Researcher: How does a binder grip a surface made largely of methionines, other greasy side chains and exposed backbone? That is the problem posed by this site on a PTS EIIB type-2 domain-containing protein from Bacillota.

The target is: MKILVCCGSGLGSSFMIEMNIKKVLKDMNYEAEVDHCDLSSAAGSKADIYVGTRDIAGQLTSLGGKVVSLNSMIDLRELREKLAAVLQE

The starting minibinder is: SDAEELAAFWNELLRRGEPPAGQFMALLMREAPGDQEILRALAEFFSAVDSGRLPPPSVARRIRPVFDRAMAEYRRLQ

This is the structural model for those sequences.
Amino acid sequence: MKILVCCGSGLGSSFMIEMNIKKVLKDMNYEAEVDHCDLSSAAGSKADIYVGTRDIAGQLTSLGGKVVSLNSMIDLRELREKLAAVLQE
Amino acid sequence: SDAEELAAFWNELLRRGEPPAGQFMALLMREAPGDQEILRALAEFFSAVDSGRLPPPSVARRIRPVFDRAMAEYRRLQ
């Protein structure tokens, strides 16, 4: 299972989202590879789940994986809910 | 100011490359486990700095203790 964070806002924000995903997965006892990339590199990267904020999530829908669209990069309840849902599919 | 000092440290890590910046981010997030007030302030900080701006002084003051602890640990591991 590979989860790829795609963020248009910069490296700090991408790291934060990536770290929050790792924290939520640890709390769920779920093992997955989590990494980040810029949006232009996302098409060349294969992932099972693409994660991004709402402003760029529409650009991820064509990449062949499931898409998680976050309204807030810091809302851990939103992140947990959406990750749990997509991991159960 | 706190904002200038914290931004300068982060930008210096970015000049050194993604591995040092990623290492620091991991330490920083470890210091703020599940604290939504701190996470919000960190998000505001990085949103500003990623855009080439300074965060509001109140944001910098809010994250300063967590940032200082992460900086100390980062330097210790070097």
């Amino acid at each position: 299972m590979k989860i790829l964070v795609c963020c248009g806002s910069g490296l700090g924000s991408s790291f934060m989202i990536e770290m929050n995903i790792k924290k939520v997965l640890k709390d769920m006892n779920y093992e997955a590879e989590v990494d980040h990339c810029d949006l232009s590199s996302a098409a060349g990267s294969k992932a099972d789940i693409y994660v991004g904020t709402r402003d760029i999530a529409g650009q991820l829908t064509s990449l062949g994986g499931k898409v998680v669209s976050l309204n807030s990069m810091i809302d851990l309840r939103e992140l947990r809910e959406k990750l749990a849902a997509v991991l159960q599919e | 100011s706190d904002a200038e000092e914290l931004a300068a440290f982060w930008n210096e890590l970015l000049r050194r490359g993604e591995p040092p910046a990623g290492q620091f981010m991991a330490l920083l997030m470890r210091e703020a486990p599940g604290d939504q007030e701190i996470l919000r302030a960190l998000a505001e900080f990085f949103s500003a700095v990623d855009s080439g701006r300074l965060p509001p002084p109140s944001v910098a003051r809010r994250i300063r203790p967590v940032f200082d602890r992460a900086m100390a640990e980062y330097r210790r591991l070097q």

Modeller: The target offers a loop with S9 and G10, a helix bearing L11, G12, S13, F15, M16 and M19, and, nearby, H36, M73 and I74. The binder meets them with three helices. Every structure and outcome here is computed, and none of these binders has been made or tested.

Researcher: Each design is compared with the template, the best so far. Binder R40, in helix 3, rests on target I74. What does R40E do?

Modeller: The design ranks about the same, so the template stays. Glutamate also lies against I74, which suggests that charge matters little here.

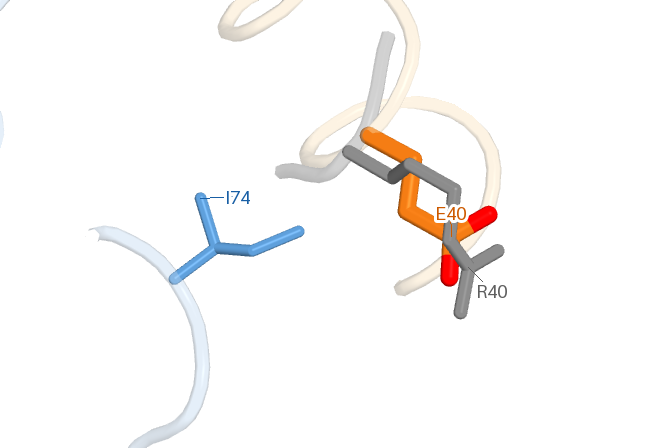
R40E beside target I74, with the old side chain gray, the new one orange and the target blue. These views use one predicted model apiece and draw its polar contacts as dashes; only those that persist from model to model count as bonds in the text.

Researcher: What about L14V with P33E? Binder L14, in helix 1, sits against target L11, while P33, in a loop, has no lasting contact.

Modeller: Predicted affinity is higher, and this becomes the template. Valine keeps the L11 contact, the new glutamate grazes target K23, and binder A26 now meets target M19. Since the edits come together, neither can take the credit.

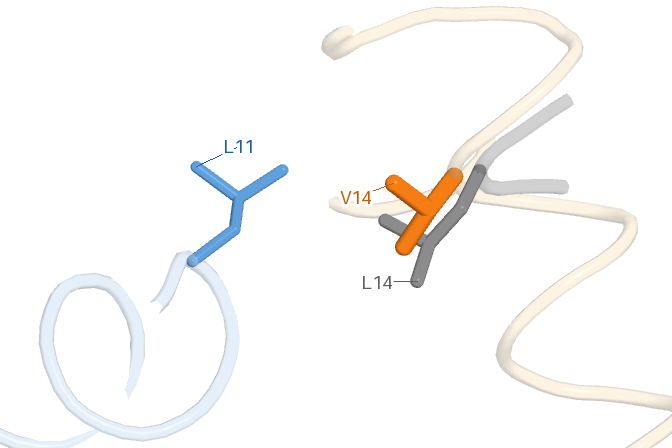
L14V beside target L11.

Researcher: Binder R40 now only brushes target I74. And with R40S?

Modeller: The ranking hardly moves, and arginine stays. Serine brushes I74 too, so a long side chain seems unnecessary.

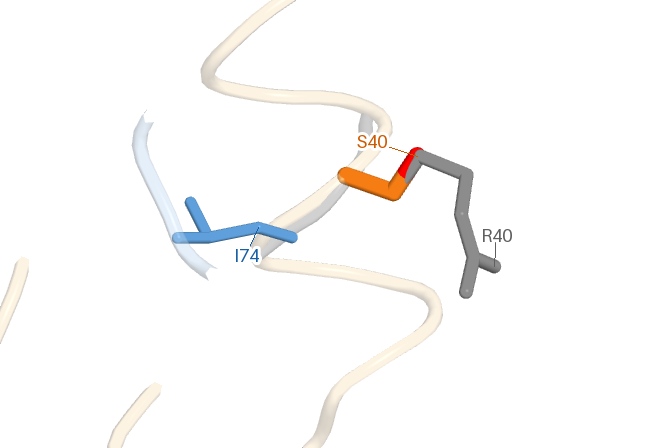
R40S beside target I74.

Researcher: Binder L42, in helix 3, just reaches target M16. How does L42M fare?

Modeller: The modelled interaction gets stronger, and the edit is kept. Methionine settles against M16, probably because its unbranched, flexible chain reaches further. Meanwhile binder F46 loses M16, and binder D50 trades its hydrogen bond with the target S13 side chain for one with the L11 backbone.

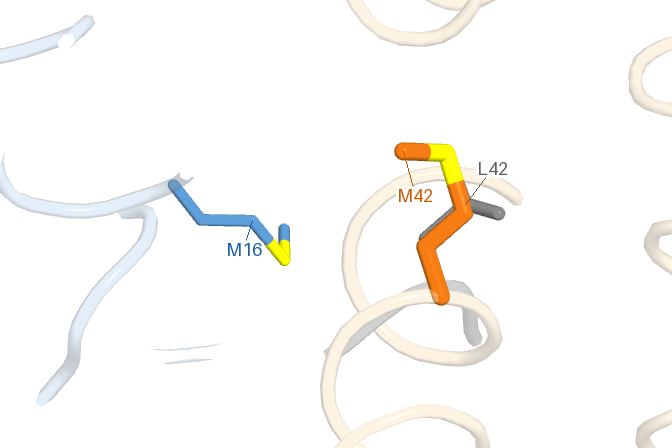
L42M beside target M16.

Researcher: Binder A21, in helix 2, lightly touches target L11 and F15. What follows from A21D?

Modeller: It ranks far worse and is dropped. Aspartate only skims F15. Amid other shifts, binder E18 loses target L11 and its hydrogen bond to target H36. A carboxylate probably sits badly beside these nonpolar residues and disturbs its neighbours.

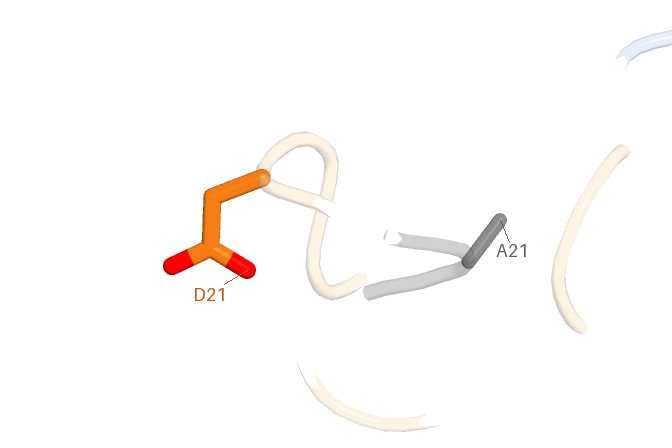
A21D, with the old binder laid onto the new pose and no target residue close enough to draw.

Researcher: In helix 1, binder W10 lies against target G12 and F15. What happens with W10A?

Modeller: This is expected to be a much weaker binder, so tryptophan stays. Alanine makes no lasting contact, and binder M25 comes away from target G12 and M16. The broad indole likely both covers the target and supports the packing around it.

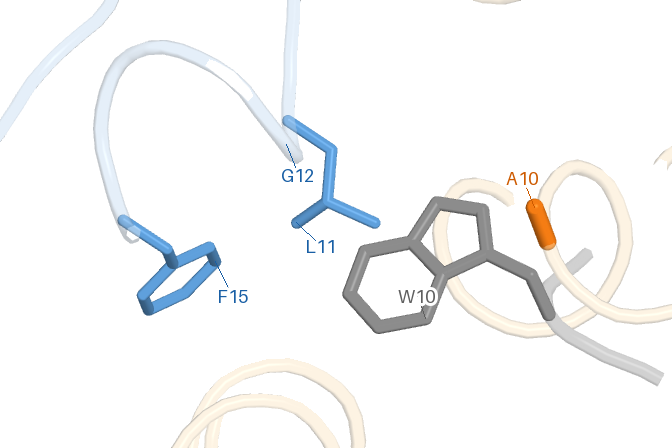
W10A with target L11, G12 and F15.

Researcher: Binder G22, in helix 2, makes glancing contact with target F15 and M19. How about G22Y?

Modeller: It ranks better and becomes the template. The ring lies against F15 and M19, and the tyrosine hydrogen-bonds to target K22, though binder D50 gives up its bond to the target L11 backbone. The likely gain comes from covering nonpolar surface that glycine leaves open.

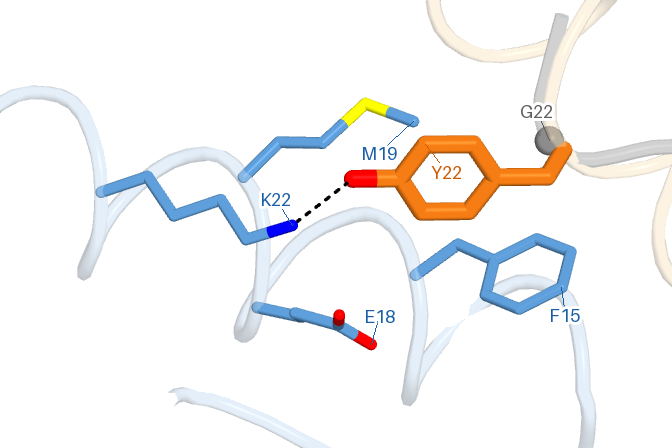
G22Y with target F15, E18, M19 and K22.

Researcher: The binder's E18, also in helix 2, contacts target L11, F15 and H36, with a hydrogen bond to the histidine. What does E18A do?

Modeller: Predicted affinity is lower, and glutamate is retained. Alanine merely grazes F15. Glutamate seems to do two jobs, laying its carbon stem on the greasy residues and offering its tip to H36.

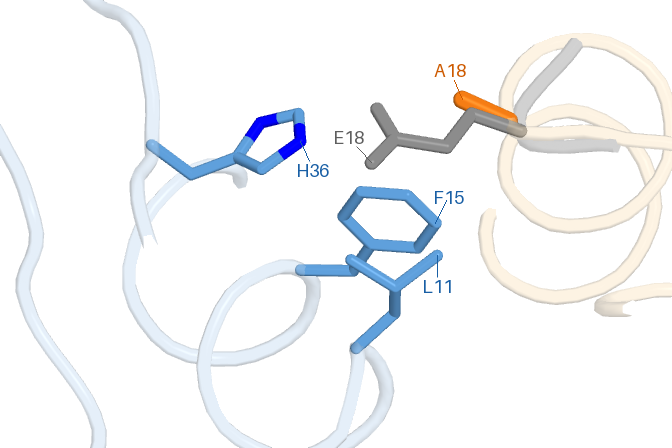
E18A with target L11, F15 and H36.

Researcher: Take Y22G with R40E. Binder Y22 covers target F15 and M19 and bonds to target K22, while binder R40 brushes target I74.

Modeller: The pair is predicted to be harmful and is set aside. Glycine hardly reaches F15 and M19, while glutamate rests on I74. R40E alone made little difference earlier, so losing the tyrosine is the probable cause.

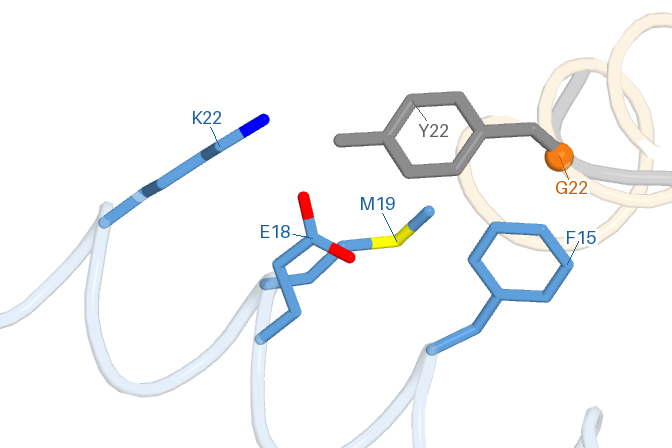
Y22G with target F15, E18, M19 and K22.

Researcher: Binder F46, in helix 3, sits over target G12. What comes of F46G?

Modeller: The modelled interaction gets far weaker, so phenylalanine remains. Glycine only skims target S13, and binder M25 also loses G12. A target glycine leaves room that a large ring can fill, and removing the ring probably opens a cavity. Glycine may also loosen the binder's helix.

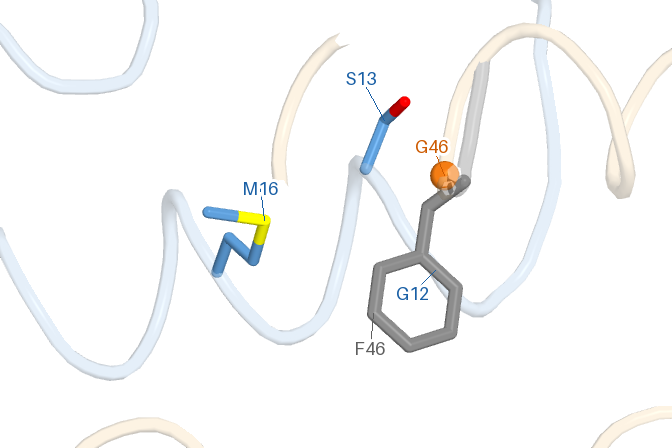
F46G with target G12, S13 and M16.

Researcher: Binder D2, near the start of helix 1, has no regular contact with the target. And D2T?

Modeller: It is predicted to be harmless, but is not adopted. Threonine stays clear of the target too, which fits the unchanged ranking.

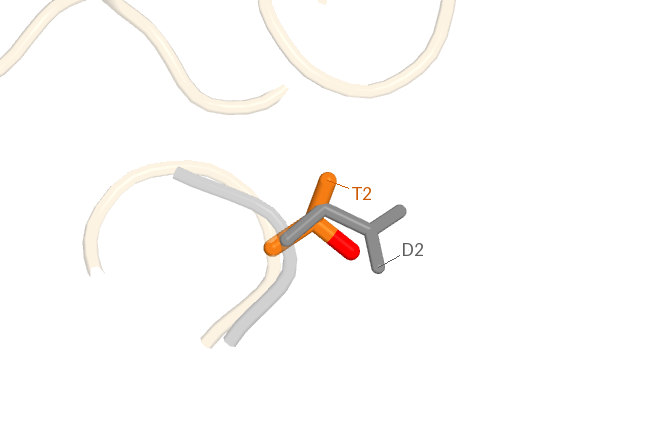
D2T, with no target residue close enough to draw.

Researcher: What does R40E do by itself on the present template, where arginine brushes target I74?

Modeller: Predicted affinity is essentially unchanged, as is the template. Glutamate sits more fully against I74, apparently to little benefit.

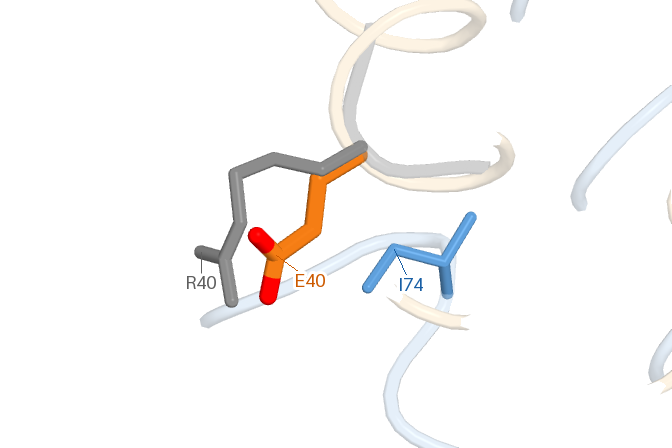
R40E beside target I74.

Researcher: Binder D50, in helix 3, touches target G10 and hydrogen-bonds to the backbone of G12 and S13 and to the S13 side chain. How does D50N do?

Modeller: It ranks level with the template, which keeps aspartate. Asparagine gives up those bonds, but bonds to the target S9 backbone and lies against S9 and G10. Binder F46 also regains target M16. Aspartate suits the exposed backbone NH groups at the start of a helix, yet a neutral group of similar size seems able to compensate.

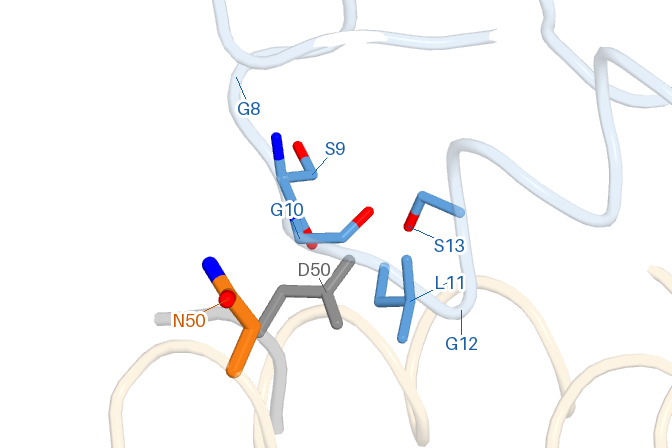
D50N with the target stretch from G8 to S13.

Researcher: And D50Q, replacing the same aspartate at target G10, G12 and S13?

Modeller: That is expected to be a weaker binder and is not kept. Glutamine retains G10 and the bond to the S13 side chain, but has no backbone bonds. Since asparagine is tolerated, the extra length is a likelier problem than the missing charge.

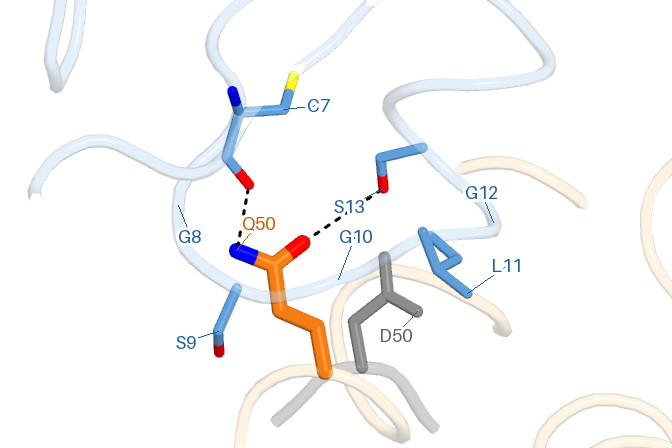
D50Q with the target stretch from C7 to S13.

Researcher: Consider Y22K with S51E. Binder Y22 engages target F15, M19 and K22, and binder S51, in helix 3, grazes target S9.

Modeller: The modelled interaction is about as strong as before, and the template stands. The new lysine lies on F15 and forms a salt bridge with the target's E18, but comes near the like charge of the target's K22. The new glutamate still only grazes S9. Lysine's stem and salt bridge may stand in for tyrosine, though the paired edit leaves that uncertain.

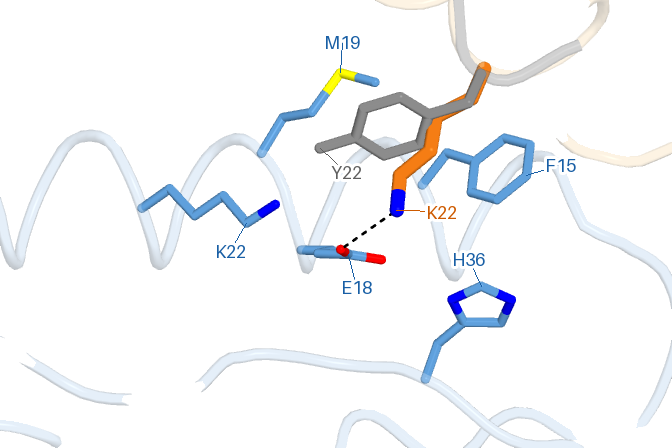
Y22K with target F15, E18, M19, K22 and H36.

Researcher: What about E18S with L39F? Binder E18 holds target L11, F15 and H36, and binder L39, in helix 3, leans on target I74.

Modeller: The design ranks far worse and is discarded. Serine barely reaches F15 and H36, and the hydrogen bond is gone. Phenylalanine makes only light contact with target M16, K23 and I74. Shortening binder E18 probably hurts, as it does with alanine, but the share due to L39F is unknown.

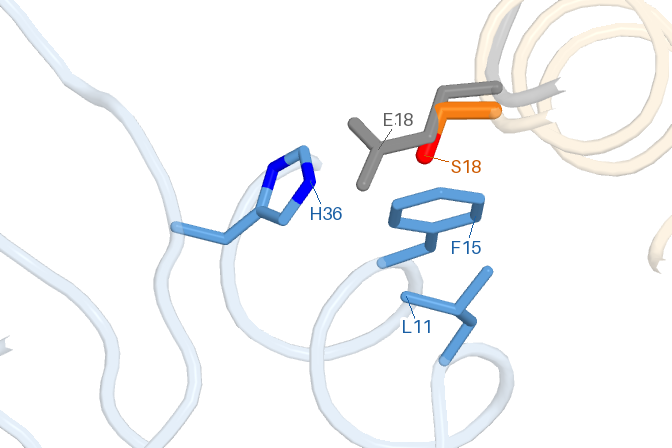
E18S with target L11, F15 and H36.

Researcher: Now A21L with R40E. Binder A21 lightly touches target L11 and F15, and binder R40 brushes target I74.

Modeller: Predicted affinity falls, so neither is carried forward. Leucine presses on L11 and F15, and glutamate on I74, but binder W10 loses F15 and binder V14 loses L11. R40E alone is neutral on this template, so leucine probably crowds out its neighbours. Like the aspartate result, this suggests the position suits something small.

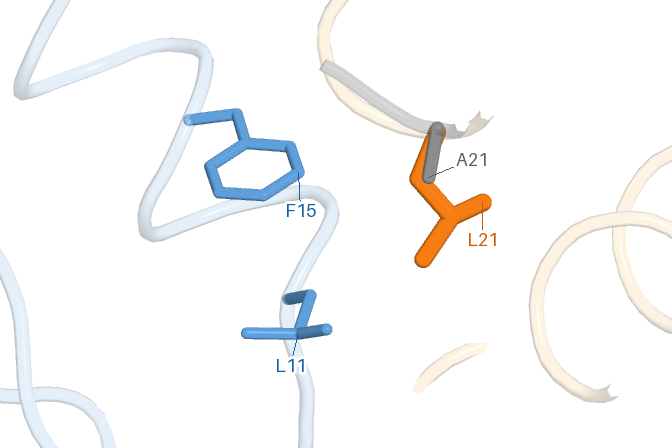
A21L with target L11 and F15.

Researcher: Binder V14 rests against target L11. What does restoring leucine with V14L do?

Modeller: The ranking is much the same, and valine stays. Leucine also contacts L11, and binder Y22 picks up the target's E18. This hints that P33E mattered more in the earlier pair, although the template has since changed and its faint contact explains little.

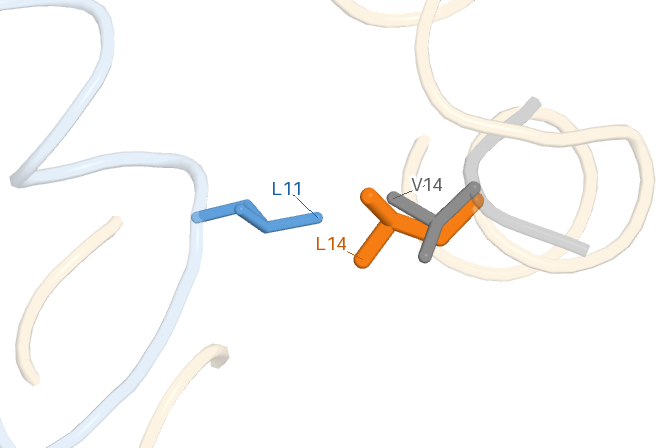
V14L beside target L11.

Researcher: Binder M42 nestles against target M16. How does M42Y fare?

Modeller: The edit is predicted to be harmful, so methionine remains. Tyrosine still meets M16, and the contacts don't explain the drop. A rigid ring may simply fit less well.

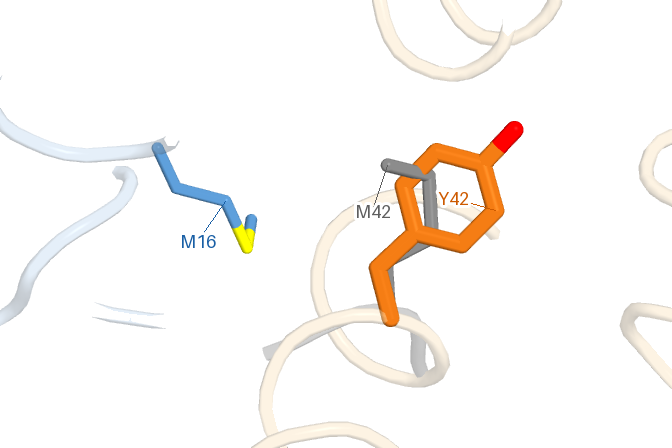
M42Y beside target M16.

Researcher: Which design is best overall?

Modeller: The one carrying L14V, G22Y, P33E and L42M, which ranks far better than the start.

Its sequence is: SDAEELAAFWNELVRRGEPPAYQFMALLMREAEGDQEILRAMAEFFSAVDSGRLPPPSVARRIRPVFDRAMAEYRRLQ

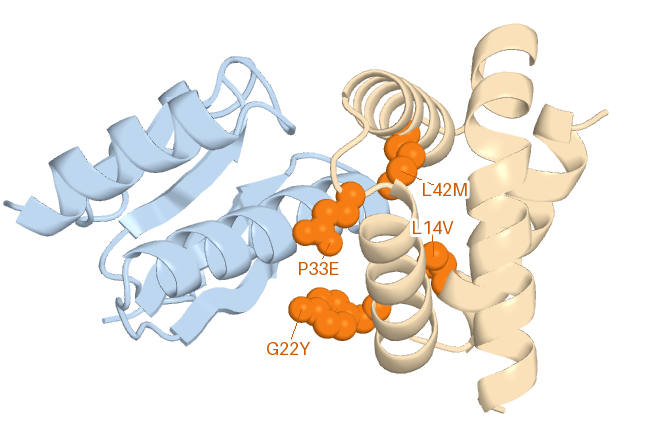
The whole final complex, with the target pale blue, the binder pale orange and side chains that differ from the start as orange spheres.

Researcher: So what does this target want from a binder?

Modeller: The predictions favor a fitted nonpolar cover for the target helix, with large rings at binder W10 and F46 over target G12, W10 also reaching F15, and flexible M42 against target M16. Binder position 22 does well with a side chain long enough to lie on target F15 and offer a polar tip, such as tyrosine or perhaps lysine. Valine or leucine serves at binder position 14. Binder M25, A26, M29, L39 and A43 complete the modelled cover, though none is edited alone.

For polar contacts, the predictions favor glutamate at binder position 18, reaching target H36, and a short aspartate or asparagine at binder position 50, bonding to target backbone. Binder positions 2 and 40 look tolerant. They argue against stripping the large rings, shortening binder E18, lengthening D50, putting tyrosine in place of M42, or replacing A21 with something acidic or bulky.